The binding site on thiamine-phosphate synthase posed a mixed chemical problem: aromatic rings and small nonpolar side chains lay among acidic and basic groups. A binder had to cover the greasy surfaces without leaving buried charges short of partners.

Target sequence: MSFKFPRVYPILDASFLPASGRRAFLHDLGSALADAGVTLLEYRNKFGSDAEIRADAEALRAAMPEEQVKLILDDRADLVEGVGFDGVHVDAGDVPVREARRVVGSGRLVGTYAGGETLLPGVLDEPANYFAIGPVFSTTTKQTEKRPIGVEGVRRLRTQAGPEVVLTAAAGITLESAPRVIEAGATTVAAAAAIFTADDPAAEVRRWLQRLAEI

Starting nanobody, numbered sequentially like the target: QVQLVESGGGLVQAGDSLRLSCAASGRTDGIAPMAWFRQAPGKEREFVAAITWIGDTLYYADSVRGRFTISKDNAKNTVNLRMNSLKSEDTAIYYCAARDYDDSYSSSSSEDDFYWGQGTQVTVSS

In silico complex, binder last:
């Protein structure tokens, strides 16, 4: 049975997690997110040890049952099976994507970055299930970042990708802007701080899901 | 036009202490210094220490654990590295790294997630 990609893809970066009481925090947060209707979530930890990543991932898995939520691990394809996750998100490129697919197998999800102003050459032929695009919005004060592509950039990339490709749009998307990003052709919108710095992340993600269901 | 400015480097004797500081300047909306890396001559840049901006979780490389302390000052948008019991092998250019803490990109490569300072030299004589 194929997985239906939701409208909202929360990105839980370890930077949002407390220094202590972390297991209990993740159990409560994961349970609340699942109850709010989250069906796809990424866990990302750039600096954590293997032990920290495994502990966080196991806490999330316990709170978010696999029959209810697909859990995606950032980068670490090698840890996916051991922590009971459903897939991995990896850097763009034929070698990283093919290696991730080999490690996680045909039954798990693989995601990768597919481009911003234009699609990366050959990226849609890689064995991934979803393709991230962006940045859609971001601060305009950054001199070294890629330029935001906006709603029209999403529309352009949808045209280039065709109607069947799962496009996950990321960066700078708010509850107010998300509907136009979906209408422009994104399958899914990804968000990190917009959800996880809210006073109640589960209530916030519920608002996103409800708002995007009205489209 | 984000600029990361490291300061506090210099020449010291083995066993001495130094304090490095990194401040973000220019238009810094959503950008916070959060990590230190270092690069010795002829070697790859290596991780030293990081602090998460919201959760205050501390990370250290094994080679500096117990000797170095990372901290941040939210009001000044700075990150500091106190380096105690310095050894000759700590000699390196120390780089500040910053990240957009308000918006994380799942669409970006991991290397594109950081802004880098120009570095400050630390030299530890035996």
């Amino acid at each position: 049975m194929s997985f239906k990609f939701p409208r909202v893809y929360p990105i839980l970066d370890a930077s949002f997690l407390p220094a202590s009481g972390r297991r209990a925090f993740l159990h409560d947060l994961g349970s609340a997110l699942a109850d709010a209707g989250v069906t796809l979530l990424e866990y990302r930890n750039k600096f954590g040890s293997d032990a920290e990543i495994r502990a966080d991932a196991e806490a999330l898995r316990a709170a978010m049952p696999e029959e209810q939520v697909k859990l995606i691990l950032d980068d670490r394809a090698d840890l996916v099976e051991g922590v009971g996750f459903d897939g991995v998100h990896v850097d763009a490129g034929d070698v990283p994507v093919r290696e991730a697919r080999r490690v996680v197998g045909s039954g798990r999800l693989v995601g990768t970055y597919a481009g911003g102003e234009t699609l990366l050459p050959g990226v849609l032929d890689e064995p991934a299930n979803y393709f991230a695009i962006g940045p859609v919005f971001s601060t305009t004060t950054k001199q070294t970042e890629k330029r935001p592509i906006g709603v029209e950039g999403v529309r352009r990339l949808r045209t280039q990708a065709g109607p069947e490709v799962v496009l996950t749009a990321a960066a700078g998307i708010t509850l107010e802007s998300a509907p136009r990003v979906i209408e422009a052709g994104a399958t899914t919108v990804a968000a990190a701080a917009a959800i996880f710095t809210a006073d109640d992340p589960a209530a916030e993600v519920r608002r996103w899901l409800q708002r995007l269901a009205e489209i | 036009q984000v600029q990361l400015v490291e300061s506090g480097g210099g020449l010291v004797q083995a066993g001495d202490s130094l304090r490095l500081s990194c401040a973000a300047s220019g238009r810094t909306d959503g950008i916070a210094p959060m990590a230190w890396f270092r690069q010795a001559p002829g070697k790859e840049r290596e991780f030293v220490a990081a602090i998460t901006w919201i959760g205050d979780t501390l990370y250290y490389a094994d080679s500096v654990r117990g000797r170095f302390t990372i901290s941040k000052d939210n009001a000044k948008n700075t990150v500091n590295l106190r380096m105690n019991s310095l050894k000759s092998e700590d000699t390196a250019i120390y780089y500040c790294a910053a990240r957009d803490y308000d918006d994380s990109y799942s669409s970006s490569s991991s290397e594109d997630d950081f802004y880098w300072g120009q570095g400050t030299q630390v030299t530890v004589s035996s």

All structures and outcomes below are computed predictions, untested by experiment. Each step made one change to the reference, the best design up to that point.

## Step 1: Y105L

The Y105L variant was predicted to bind more strongly than the starting design. In CDR3, Tyr105 had rested against target Pro135 and Ala171. Leucine kept Pro135 and reached Tyr113, Gly134 and Ala170, suggesting that a compact, branched side chain fitted this largely nonpolar patch better. The variant became the reference.

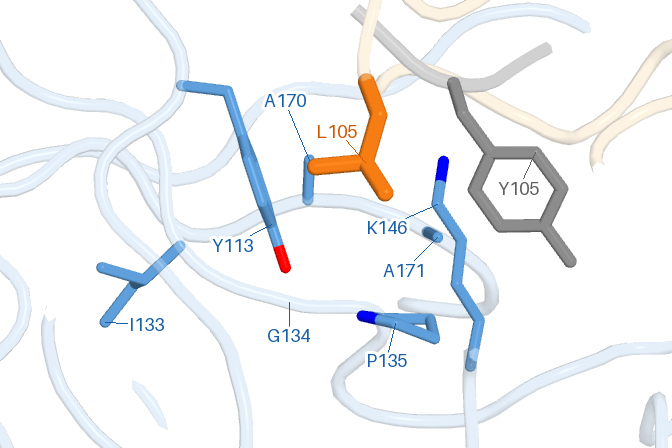
Y105L near target Tyr113, Gly134, Pro135 and Ala170, with the old side chain gray, the new one orange and target residues blue. Throughout, dashed lines are the polar contacts of just the one model drawn; the discussion ignores those that don't recur across predictions.

## Step 2: S104G

Changing the binder by S104G impaired predicted binding. Ser104 in CDR3 had nestled against target Ile11, Ala190 and Ala191, hydrogen-bonding to the backbones of Ala171 and Ala190. Glycine only grazed this pocket, and losing the hydroxyl probably outweighed a new contact between binder Arg99 and target Lys46. Serine stayed.

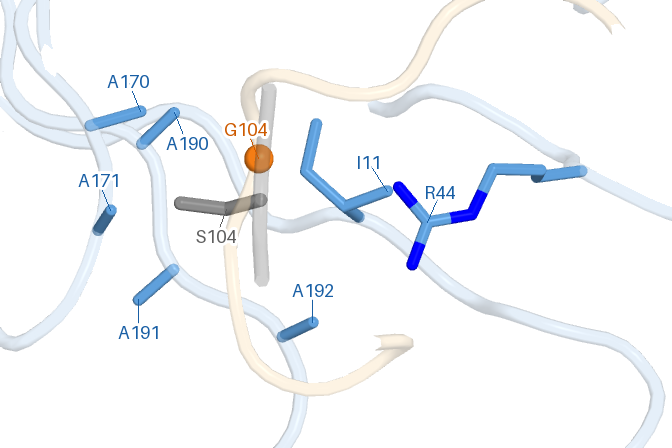
S104G near target Ile11, Ala171, Ala190 and Ala191.

## Step 3: G55V

Of the reference and the G55V variant, the better predicted binder was the reference, by far. Gly55 in CDR2 had formed a backbone-to-backbone hydrogen bond with target Ala19. Valine instead pressed against Phe16, Leu17 and Pro18. Its bulk may have prevented the close approach that glycine allowed.

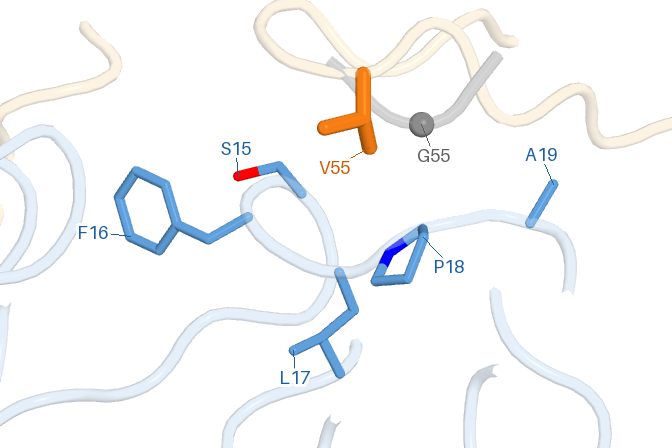
G55V beside target residues Ser15 to Ala19.

## Step 4: D103T

Introduced into CDR3, D103T was neutral for predicted binding. Asp103 had made a backbone hydrogen bond to target Arg44, whereas threonine merely brushed Thr139. Contacts shifted elsewhere, with binder Ala35 replacing Met34 against target Phe47, but brought no net benefit. The reference stood.

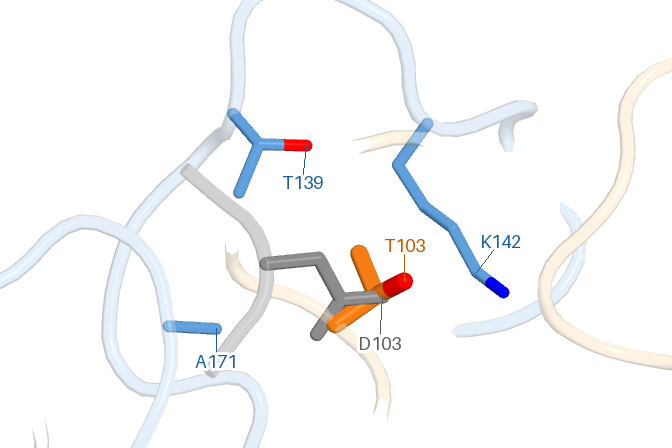
D103T near target Thr139, Lys142 and Ala171.

## Step 5: S107W

The binder bearing S107W was expected to engage the target far less tightly than the reference. Ser107 in CDR3 had lightly touched target Lys46, Asp74 and Asp91. The variant could not be placed reliably, so its contacts were unknown; a large indole plausibly had no room among these charged groups.

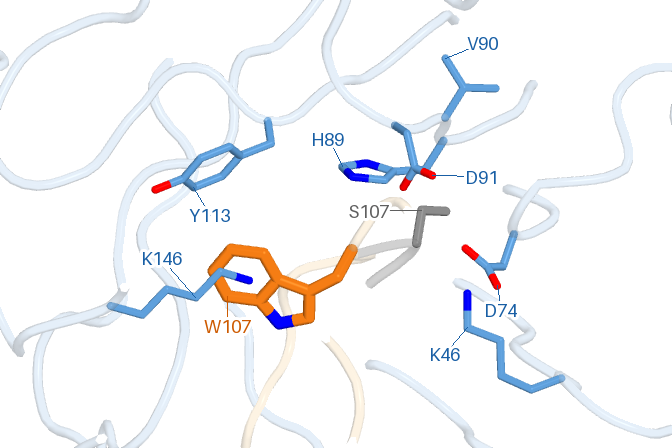
S107W superimposed on the reference pose, near target Lys46, Asp74 and Asp91.

## Step 6: I54S

The computed verdict on I54S was sharply reduced binding. Ile54 in CDR2 had leaned on target Phe16, and with serine the binding geometry became uncertain. A small polar side chain was presumably a poor substitute for hydrocarbon against an aromatic ring.

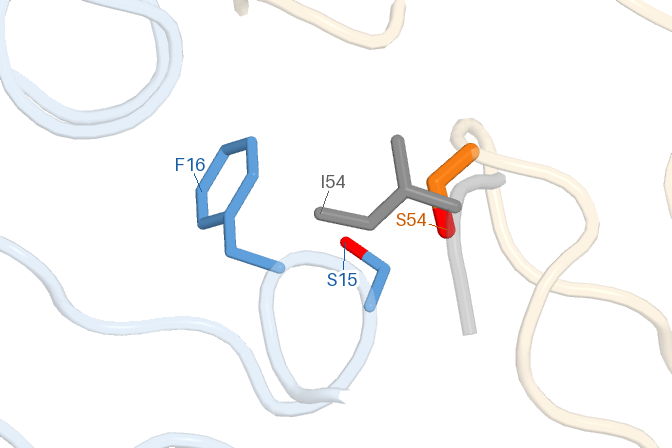
I54S beside target Ser15 and Phe16.

## Step 7: Y59H

In the model, the Y59H variant seemed to bind much less strongly than the reference. Tyr59 in CDR2 had covered target Phe47, Gly48 and Glu52 while hydrogen-bonding to Glu52. No dependable arrangement emerged with histidine, which may have been too short to do both jobs.

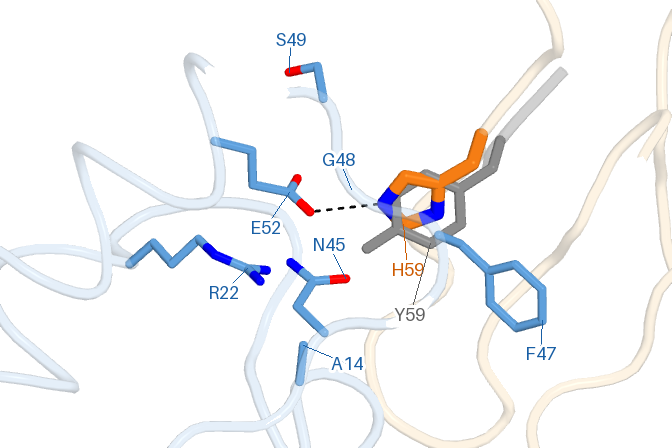
Y59H near target Phe47, Gly48 and Glu52.

## Step 8: D113L

The change D113L had no net effect on predicted binding. Binder Asp113 in CDR3 had formed a salt bridge with target Lys46 in the starting design but had no persistent contact in the reference. Leucine lay against Lys46, apparently to little advantage, and was not carried forward.

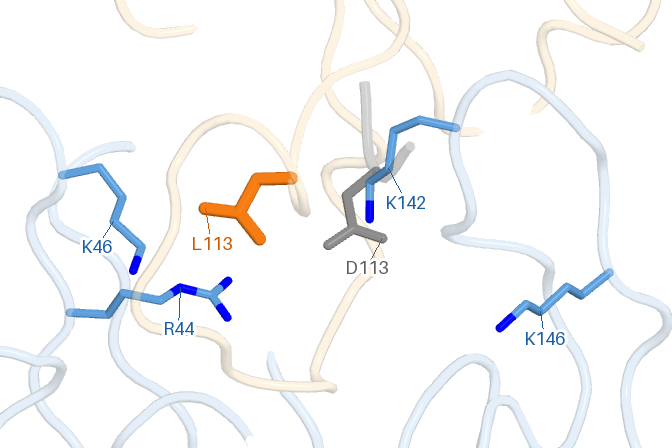
D113L near target Arg44, Lys46 and Lys142.

## Step 9: F114D

Between the F114D variant and the reference, the prediction strongly favored the reference. Phe114 in CDR3 had lacked a consistent target contact in the reference. Aspartate formed a salt bridge with target Lys46, and CDR2 gained contacts with Leu17 and Ala19, while binder Tyr115 lost target Lys142. These contacts did not readily explain so large a decline.

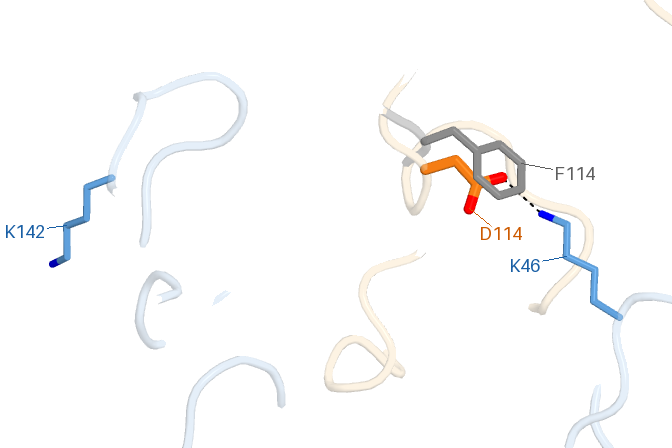
F114D near target Lys46 and Lys142.

## Step 10: F114E

At the same position, F114E was a predicted setback, though a smaller one. Glutamate also paired with target Lys46, and binder Ser109 gained a hydrogen bond to target Asp91. Since both acids lost ground despite a salt bridge, the phenyl ring may have supported the loop's shape, or the ion pair may not have repaid the cost of shedding water. Phe114 stayed.

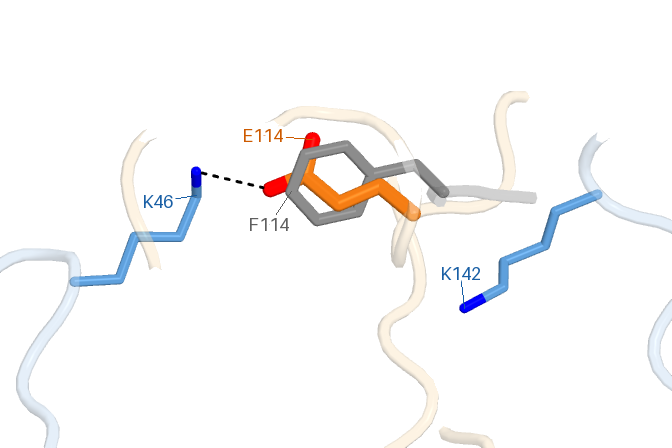
F114E near target Lys46 and Lys142.

## Step 11: Y115R

With Y115R, the binder was modelled as holding the target less tightly than the reference did. Tyr115 in CDR3 had lain against target Lys142, whereas arginine only skimmed Thr141 and Gln143. Binder Arg99 also came near the like charge of target Lys46. A ring probably suited the lysine's hydrocarbon stem better than another cation did.

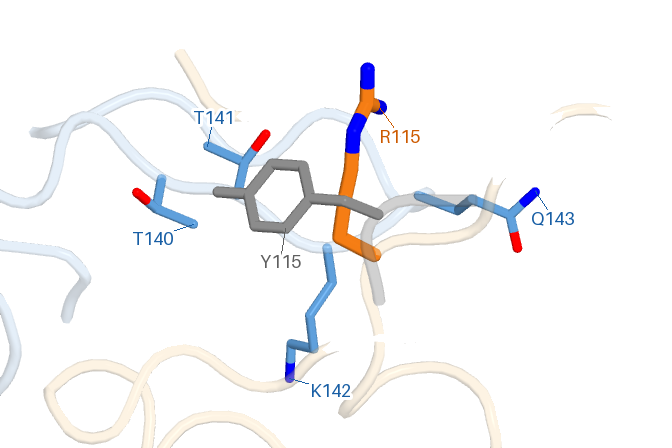
Y115R near target Thr141, Lys142 and Gln143.

## Step 12: D102I

For D102I, the predicted verdict was greatly reduced binding. Asp102 in CDR3 had sat against target Ala193, and the isoleucine variant yielded no trustworthy complex. That lone contact did not explain the loss, though a branched, nonpolar side chain may have disturbed the loop.

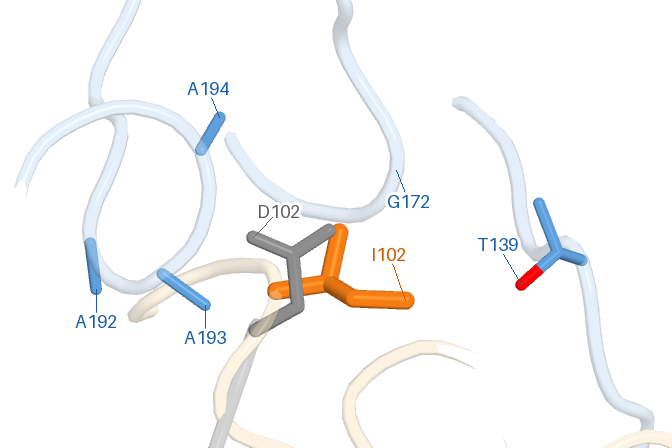
D102I near target Gly172, Ala192 and Ala193.

## Step 13: R99Y

The R99Y variant appeared to bind more strongly than the reference in the prediction. Arg99 in CDR3 had sat close to target Arg44, positive against positive. Tyrosine hydrogen-bonded to both Asp13 and Arg44 and rested against Asp13 and Lys46. Its neutral hydroxyl, able to donate and accept, probably suited these mixed charges while removing the repulsion.

Elsewhere, binder Tyr101 took over from Asp103 in making a backbone hydrogen bond to target Arg44. Binder Pro33 met target Ser15, and Ala35 replaced Met34 against target Phe47. This variant became the reference.

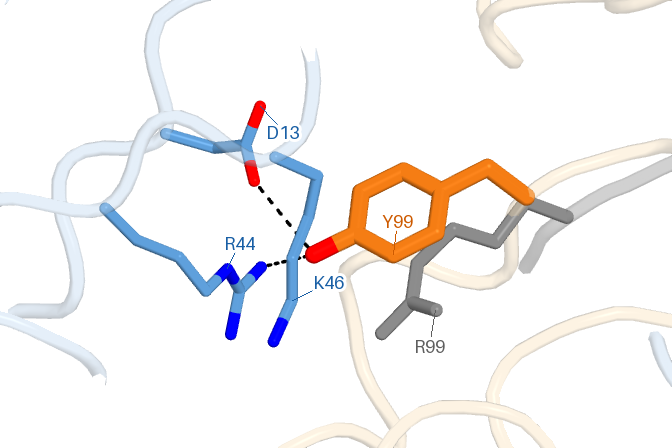
R99Y among target Asp13, Arg44 and Lys46.

## Step 14: D103H

Making the change D103H left predicted binding about where it was. Asp103 now only grazed target Pro135, Thr139 and Ala171, and histidine was similarly loose against Pro135, Thr144 and Ala171. Together with the earlier threonine result, this suggested a tolerant CDR3 position. The reference was kept.

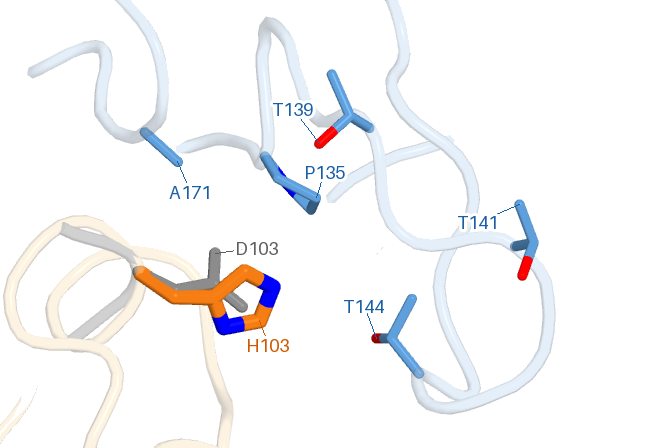
D103H near target Pro135, Thr139, Thr144 and Ala171.

## Step 15: S108Y

Of the reference and the S108Y variant, neither was clearly the better predicted binder. In CDR3, both serine and tyrosine made a backbone-to-backbone hydrogen bond with target Ala92. Tyrosine exchanged contact with target Tyr113 for Ala92 and Leu120, apparently an even trade. Serine was retained.

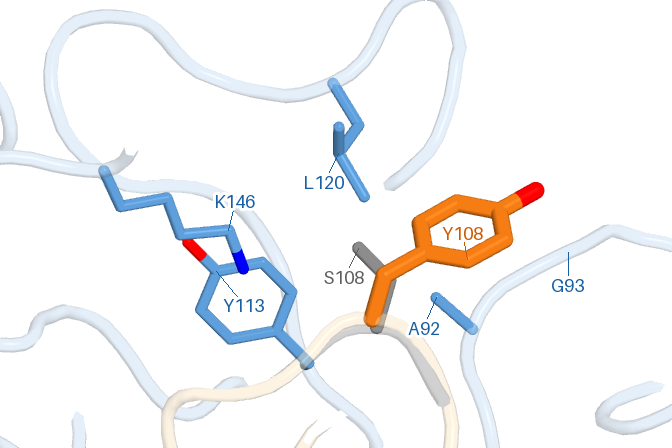
S108Y near target Ala92, Tyr113 and Leu120.

## Step 16: P33A

Placed in CDR1, P33A was a predicted improvement for binding. Pro33 had touched target Ser15, whereas alanine settled against target Phe47, and binder Gly55 gained a backbone-to-backbone hydrogen bond with Ser15. Removing the rigid proline ring may have let both loops seat more closely. The change was kept.

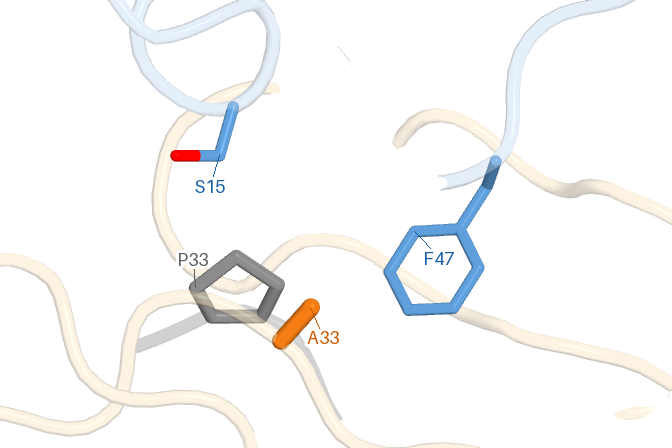
P33A near target Ser15 and Phe47.

## What the predictions favored

The best design combined Y105L, R99Y and P33A. It was predicted to bind far better than the start, with a confidently modelled interface.

Final sequence: QVQLVESGGGLVQAGDSLRLSCAASGRTDGIAAMAWFRQAPGKEREFVAAITWIGDTLYYADSVRGRFTISKDNAKNTVNLRMNSLKSEDTAIYYCAAYDYDDSLSSSSSEDDFYWGQGTQVTVSS

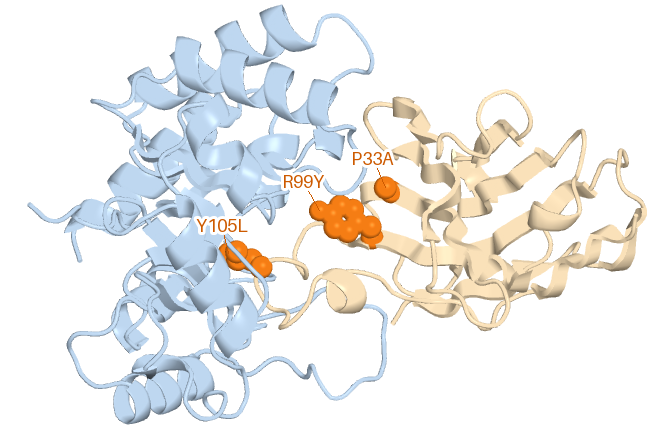
The whole final complex, with the target pale blue, the binder pale orange and side chains that differ from the start as orange spheres.

The predictions favored a nonpolar cradle for target Phe47, formed in the final design by binder Ala33, Ala35, Phe47, Ala50, Tyr59 and Phe114, with Tyr59 also hydrogen-bonding to target Glu52. Around target Ser15 and Phe16, they favored hydrophobic Ile54 and a glycine at binder position 55 that allowed backbone pairing.

In CDR3, the models preferred neutral, hydrogen-bonding Tyr99 between target Asp13 and Arg44, a small hydroxyl at 104, and compact Leu105, which ended up against target Ile11, His89 and Ala170. They also favored keeping Asp102, a small Ser107, and Tyr115 against target Lys142. Binder positions 103, 108 and 113 tolerated the changes tried without benefiting.

The predictions argued against bulk at binder positions 55 and 107, smaller side chains at 54, 59 and 104, arginine at 99 or 115, and acids at 114, even when those acids formed a salt bridge.